# Substitutions in a minibinder against a polyhydroxyalkanoic acid system protein

The target was a polyhydroxyalkanoic acid system protein from Planctomycetia.

Target sequence: MIKRYSYQLLTAVADLQTEIYKHTKKPSMPKLLTAVEHSLGKESAKATLSSFMDEALQTYGDSVDDVQSQWNDYELEFSFKAMGMTVSGQLIVADDVVTVNGKIPFALSMFRGKIERTMEDALRKALQ

Starting binder sequence: SSRKRMEIRLEFWELRLEIFEAAYELLVEQEGGPPEERKERMEKRLDKMRKIRRKMKEELENA

The two are predicted to dock like this:
């Protein structure tokens, strides 16, 4: 039953993406950029974010597909599908700031600001 | 951290709901419109998603 809901949402989103494509030139993929300051130091910040990512995978695993993430030192490469659309990017942990840069599907371009704010708020809560 | 986790879950659920509402509005405004059956299914899903949001808010208030 949950997959039926995802299918209907996927279909509606695919229709949206098709309609936008008909009325625009080949658009570049919108970029997502957010930075959050913190005072944890990079080792503690990485450990905290790893814990939240593990919890998010447990919570959202049934709602998102093809979740992938991989740490290399203090840089996290991630990608996942949500509602049939792929989101990918990098999260970089420094001693006093965490930076996220990503690419979102063009169909979600009108939500870029909301996505950035939601991610920023989540990082602030995690890193306080 | 249980409270932080619930707050983050709610924020992403609200984002998901907002995106689905926009997709629904675009679908129903297409020339010719969607089949009534598809429209009704999307409306039922919206109702369920709003109920889940309400439940999440209640859990957060009681945490």
């Amino acid at each position: 039953m949950i997959k039926r809901y995802s299918y209907q949402l996927l279909t509606a989103v695919a229709d949206l993406q098709t309609e936008i494509y008909k009325h625009t030139k080949k658009p570049s993929m919108p970029k997502l950029l957010t930075a959050v300051e913190h005072s944890l130091g990079k080792e503690s910040a990485k450990a905290t974010l790893s814990s939240f990512m593990d919890e998010a995978l447990q919570t959202y695993g049934d709602s998102v597909d093809d979740v992938q993430s991989q740490w290399n030192d203090y840089e996290l490469e991630f990608s996942f599908k949500a509602m049939g659309m792929t989101v990918s990017g990098q999260l970089i942990v420094a001693d006093d700031v965490v930076t996220v840069n990503g690419k979102i599907p063009f169909a979600l371009s009108m939500f870029r600001g909301k996505i950035e704010r939601t991610m920023e708020d989540a990082l602030r809560k995690a890193l306080q | 951290s249980s409270r932080k986790r619930m707050e983050i879950r709610l924020e992403f659920w609200e984002l998901r709901l907002e995106i689905f509402e926009a997709a629904y509005e675009l679908l129903v405004e297409q020339e010719g419109g969607p089949p009534e059956e598809r429209k009704e299914r999307m409306e039922k899903r919206l109702d369920k998603m709003r109920k889940i949001r309400r439940k999440m808010k209640e859990e957060l208030e009681n945490a």

All structures and effects on binding were computed rather than measured, and the predictions may be mistaken.

Step 1. Carrying L26H and R45I, the binder was about unchanged in predicted binding relative to its parent, the starting design. Binder Leu26 had rested against target Leu16, whereas the more polar histidine found no stable partner. Position 45 moved from target Tyr5 to Ala12 as the pose shifted, and binder Lys48 lost its hydrogen bond to Tyr5. Neither substitution was kept.

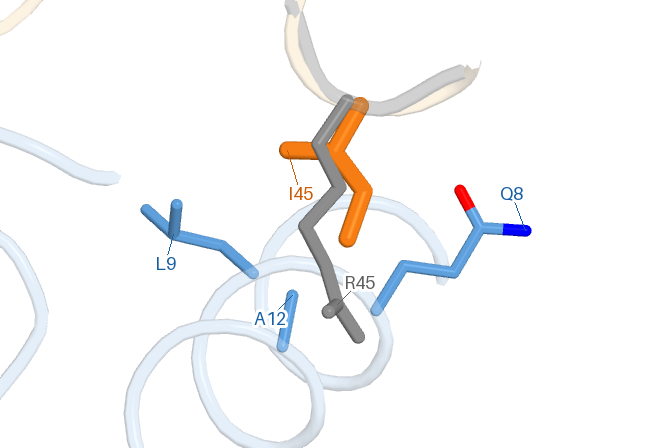
R45I near target Gln8, Leu9 and Ala12, with the old binder laid onto the new pose, the old side chain gray, the new one orange and target residues blue. The close-ups each come from a single predicted structure, whose polar contacts are dashed; the text counts only contacts that most of the models share.

Step 2. Against the target, F12A with F20L made for a far worse binder in the prediction, and the parent stayed. On the binder's first helix, Phe12 had lain against target Thr118 and Ala122, and Phe20 against target Leu9. The variant could not be placed reliably. Removing both rings probably cost nonpolar packing, though their separate contributions were unknown.

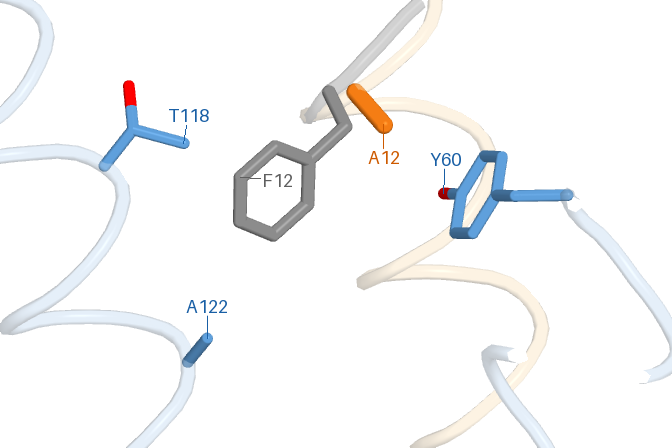
F12A laid onto the parent's pose, with target Tyr60, Thr118 and Ala122.

Step 3. I19E and L26M yielded a binder expected to grip the target far less firmly than the parent, and were dropped. Binder Ile19 had touched target Leu108 and Phe111, and binder Leu26 target Leu16. No dependable pose emerged. Methionine preserves much of leucine's character, so a charged glutamate in a hydrophobic patch seemed the likelier cause.

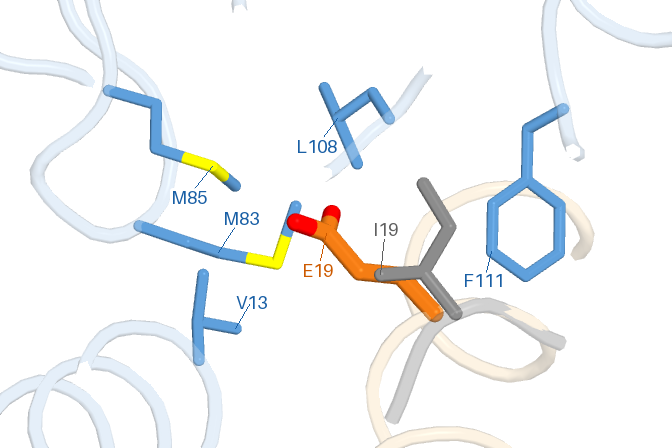
I19E laid onto the parent's pose, with target Val13, Met83, Met85, Leu108 and Phe111.

Step 4. Predicted binding after F12T and F20L deteriorated sharply, and the parent was retained. The new contacts were uncertain, but small, polar threonine would be unlikely to cover target Thr118 and Ala122 as phenylalanine had. Because F20L recurred from step 2, altered packing against target Leu9 could also have explained both results.

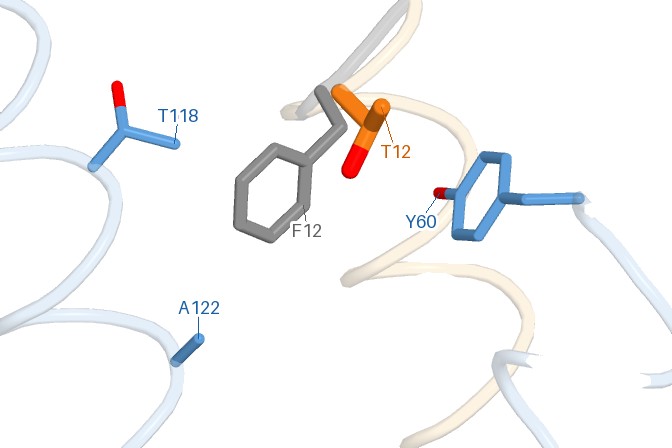
F12T laid onto the parent's pose, with target Tyr60, Thr118 and Ala122.

Step 5. For F12V with R41L, the computed call was worse, and neither was adopted. Arg41, on the binder's second helix, had only grazed target Gln8, so the loss of the Phe12 ring from target Thr118 and Ala122 was the more plausible cause. Valine is nonpolar but has much less reach. Without a trustworthy pose, this remained an inference.

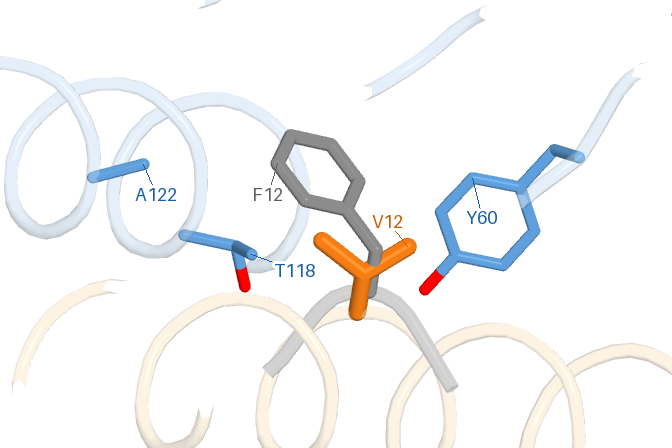
F12V beside target Tyr60, Thr118 and Ala122.

Step 6. Carrying E7H and E11Y, the binder was severely impaired in modelled binding, and the parent stood. Binder Glu7 had leaned on target Lys125, while binder Glu11 formed a salt bridge with that lysine despite sitting near the like-charged target Asp121. The variant's placement was unresolved. Removing both acids beside Lys125 may have outweighed any relief from repulsion.

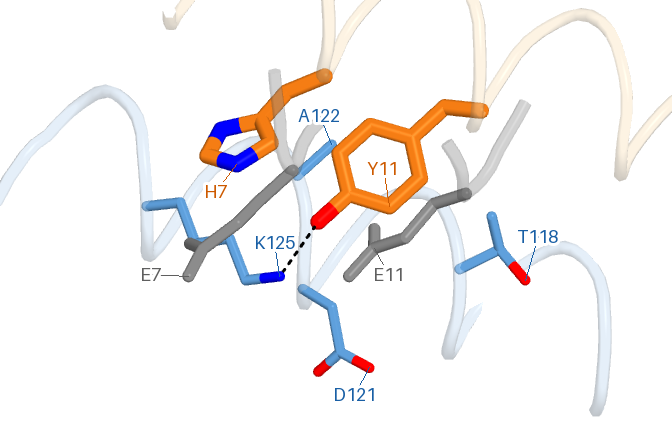
E11Y and E7H beside target Thr118, Asp121, Ala122 and Lys125.

Step 7. I19A with R45H made for a far worse predicted binder and was discarded. No convincing pose was found. Alanine would remove most of the side chain that had met target Leu108 and Phe111, while histidine would alter the contact with target Tyr5. Since position 45 had tolerated isoleucine in step 1, suspicion fell mainly on I19A.

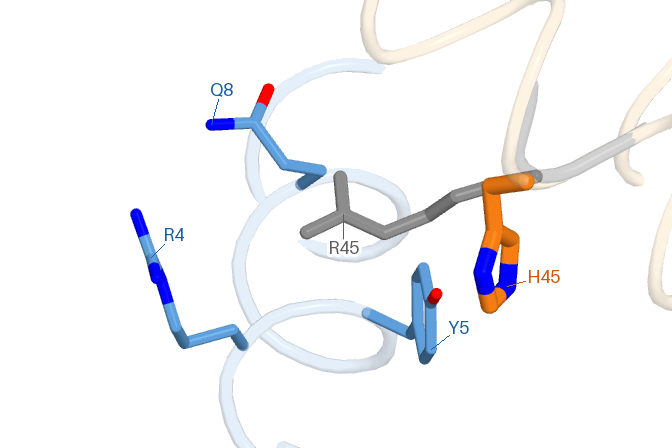
R45H laid onto the parent's pose, with target Arg4, Tyr5 and Gln8.

Step 8. K4V and I19Y yielded a binder predicted to hold the target much less firmly, and were not kept. Binder Lys4 had only brushed target Lys125 and Gln128, so it had little contact to lose. Tyrosine at 19 may have been too bulky or polar for target Leu108 and Phe111, although the complex was too uncertain to show this.

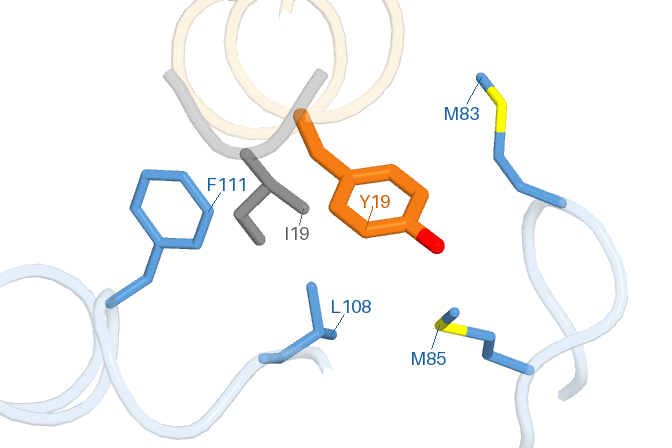
I19Y among target Met83, Met85, Leu108 and Phe111.

Step 9. Computed binding after I8L and A23I deteriorated, leaving the parent in place. Binder Ile8 had nestled among target Phe52, Ala122 and Lys125, and binder Ala23 had faced target Ala12. Leucine branches differently from isoleucine, and isoleucine is considerably larger than alanine. Either could have disturbed the fit, and no reliable pose distinguished them.

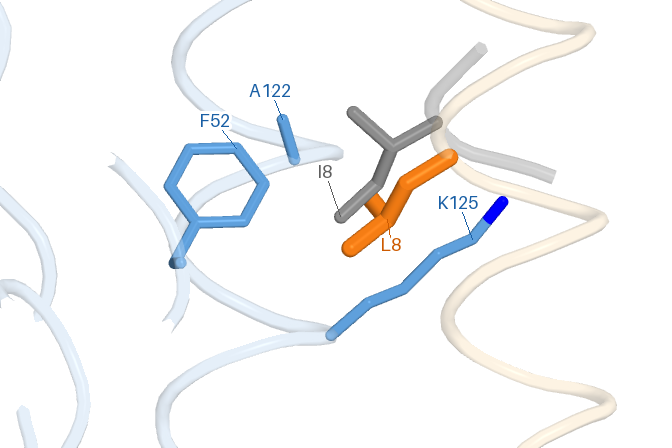
I8L beside target Phe52, Ala122 and Lys125.

Step 10. The predicted verdict on R5Q with I19V was worse, and both were set aside. Binder Arg5 had lain against target Glu55, and glutamine removed the complementary charge. Valine trimmed a carbon from the side chain facing target Leu108 and Phe111. Either loss might have mattered, but the variant's contacts could not be established.

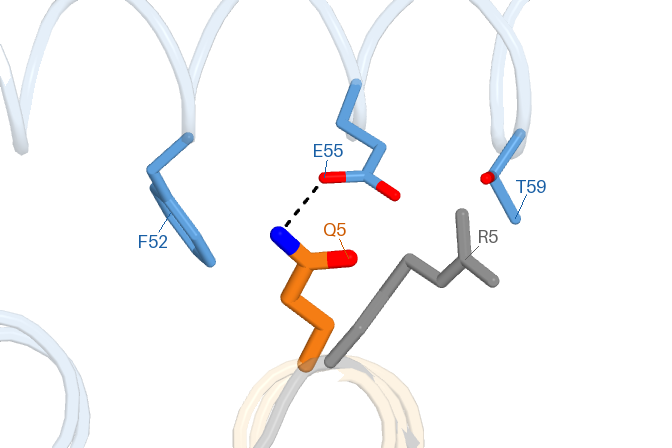
R5Q beside target Phe52, Glu55 and Thr59.

Step 11. Carrying E7Y and R41Q, the binder was essentially unchanged in predicted binding, so the parent remained. Binder Tyr7 maintained contact with target Lys125, and binder Gln41 turned a marginal touch on target Gln8 into a hydrogen bond. The pose shifted and binder Phe20 reached target Met83. Meanwhile binder Glu11 lost its salt bridge to Lys125, and binder Arg45 and Lys48 lost their packing and hydrogen bond, respectively, with target Tyr5. Gains and losses apparently balanced.

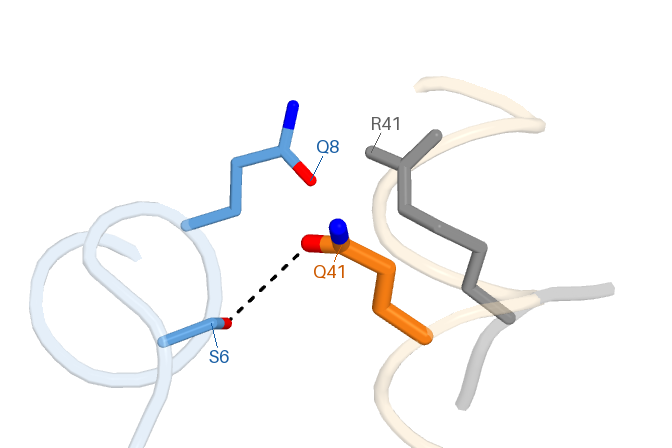
R41Q beside target Ser6 and Gln8.

Step 12. Against the target, K4I with W13F made for a better predicted binder, which became the parent. Where binder Lys4 had skimmed target Lys125 and Gln128, Ile4 settled against Lys125. Isoleucine can pack along a lysine's hydrocarbon stem without repelling its charge, which may explain the gain. Neither tryptophan nor phenylalanine at 13 made lasting target contact, though an indirect contribution was possible. The hydrogen bond from binder Lys48 to target Tyr5 disappeared.

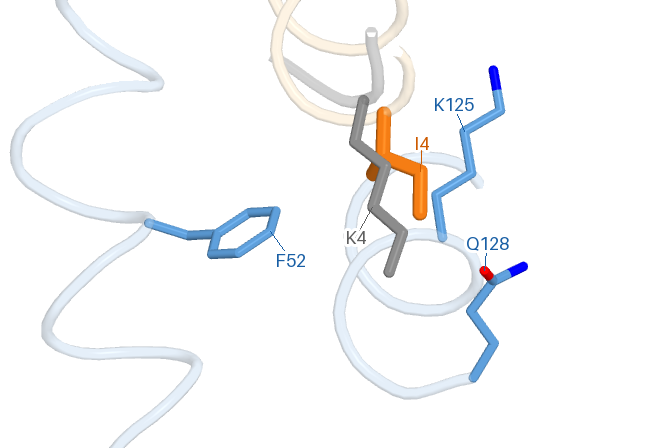
K4I beside target Phe52, Lys125 and Gln128.

Step 13. L15A and K39R yielded a binder expected to grip far less firmly than the new parent, and were rejected. Binder Leu15 had fitted against target Lys114, Ile115 and Thr118, whereas binder Lys39 had no regular target partner. The variant had no credible placement, but truncating the leucine was a likelier cause than exchanging one basic residue for another.

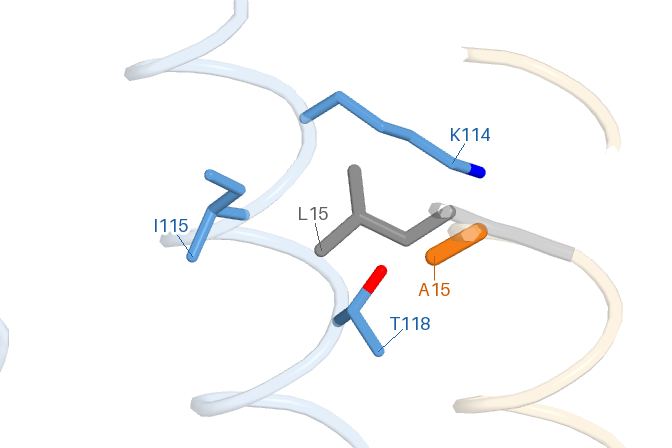
L15A beside target Lys114, Ile115 and Thr118.

Step 14. Modelled binding after A23V and R45E improved, and this variant became the parent. Binder Val23 extended alanine's contact with target Ala12 to Val13 and Leu16, plausibly filling that hydrophobic surface better. Binder Glu45 kept target Tyr5 and added Gln8, giving up the salt bridge that the parent's Arg45 made with target Asp62. Elsewhere, binder Arg16 gained target Leu9, and binder Phe20 and Leu27 gained Ala12, while binder Ile19 and Leu26 left target Leu108 and Glu19, respectively. Neither substitution could be credited alone.

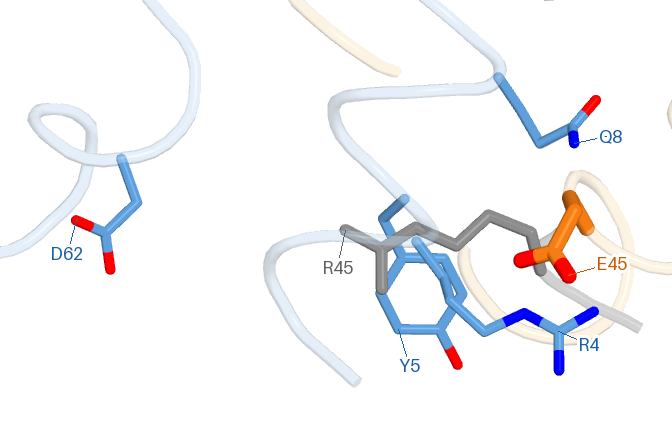
R45E beside target Arg4, Tyr5, Gln8 and Asp62.

Step 15. For R16L with F20H, the computed call was far worse, and the parent was kept. Binder Arg16 had contacted target Leu9 and Tyr60 and hydrogen-bonded to the latter; leucine, whose side chain cannot make that bond, scarcely reached target Ser63 and Ala82. Position 20 exchanged target Gln8, Leu9 and Ala12 for Met83. Binder Phe12 gained target Met119, but binder Val23 lost target Val13 and Leu16, and binder Glu45 lost Gln8. This suggested a broad loosening from the target's N-terminal helix.

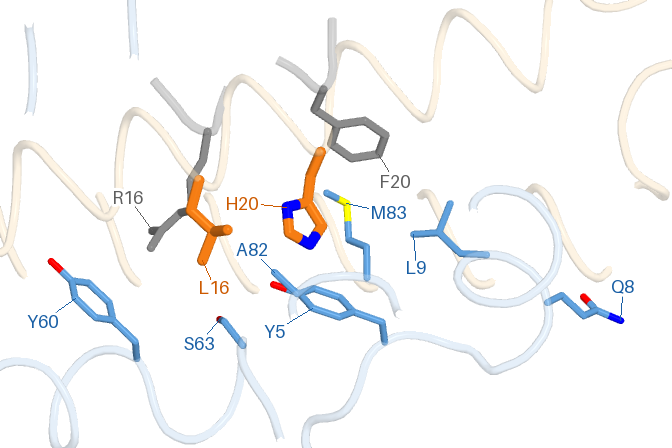
F20H and R16L among target Tyr5, Gln8, Leu9, Tyr60, Ser63, Ala82 and Met83.

Step 16. Carrying P34L and I52K, the binder was impaired in predicted binding and was not taken forward. Binder Ile52 had rested on target Tyr5, and lysine did not sustain that contact, perhaps because its charge favored solvent. Binder Arg16, Phe20 and Val23 also lost target Leu9, Ala12 and Val13, respectively. Position 34 had no stable target contact in either form, but replacing a loop proline could have changed how the binder's helices sat.

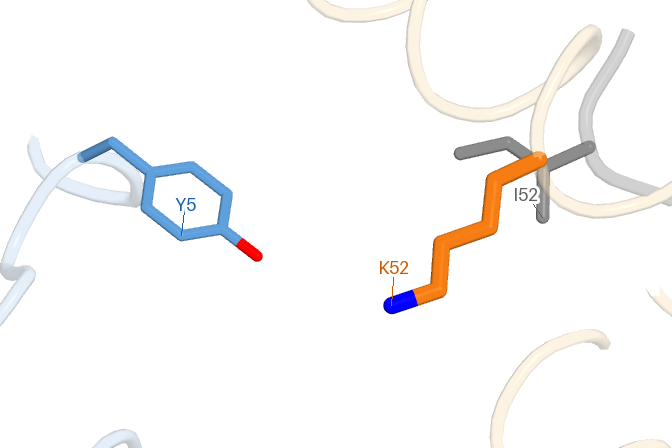
I52K beside target Tyr5.

Step 17. E11Q with I19V made for a far worse binder in the prediction, and neither was retained. Neutral binder Gln11 replaced the salt bridge to target Lys125 with a hydrogen bond. Binder Val19 still met target Phe111 and added Met83, but the pose moved: binder Arg16 left target Leu9, and binder Phe20 left target Gln8 and Ala12. That salt bridge had been lost without net cost in step 11, so the wider rearrangement may have mattered more.

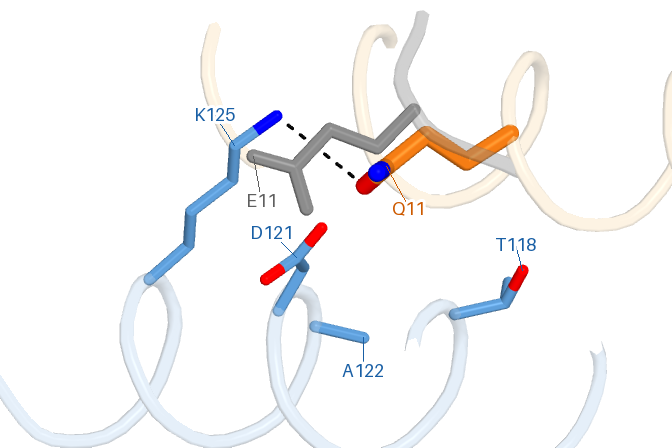
E11Q beside target Thr118, Asp121, Ala122 and Lys125.

The best design was that of step 14, carrying K4I, W13F, A23V and R45E. It was predicted to bind far better than the start, with a confidently modelled interface.

Final binder sequence: SSRIRMEIRLEFFELRLEIFEAVYELLVEQEGGPPEERKERMEKELDKMRKIRRKMKEELENA

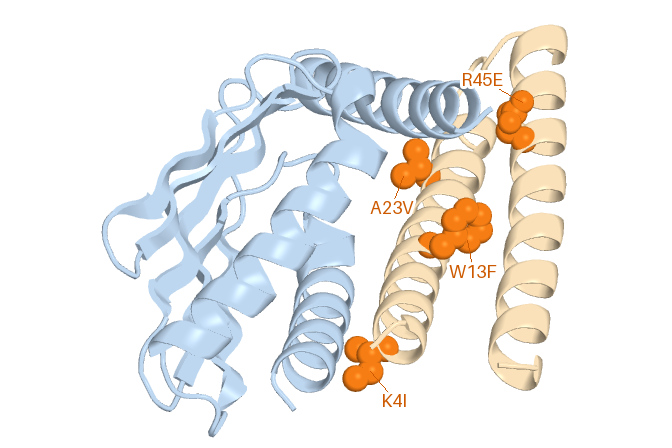
The final complex, with the target pale blue, the binder pale orange and side chains that differ from the start as orange spheres.

The predictions favored a long nonpolar face on the binder's first helix. Binder Ile8 and Phe12 covered the region around target Phe52, Thr118 and Ala122, binder Leu15 and Ile19 met target Ile115 and Phe111, and binder Phe20, Val23, Leu26 and Leu27 followed the target helix from Gln8 to Leu16. Modest branched side chains at 4 and 23 accompanied the gains, each alongside another substitution.

Around that face, the favored design paired binder Arg5 and Arg9 with target Glu55, binder Glu7 and Glu11 with target Lys125, binder Glu18 with target Lys114, and binder Arg38 with target Asp15. Binder Arg16 hydrogen-bonded to target Tyr60, and the second helix enclosed target Tyr5 with Glu45, Lys48, Met49 and Ile52.

The predictions argued against shrinking binder Phe12 or Leu15, replacing Arg16 and Phe20 together, removing both acids at 7 and 11, or putting lysine at 52. Every variant that replaced Ile19, whether with a smaller, larger or charged residue, fared worse. Because all substitutions came in pairs, these preferences were best supported where they recurred, at positions 12, 19 and 20.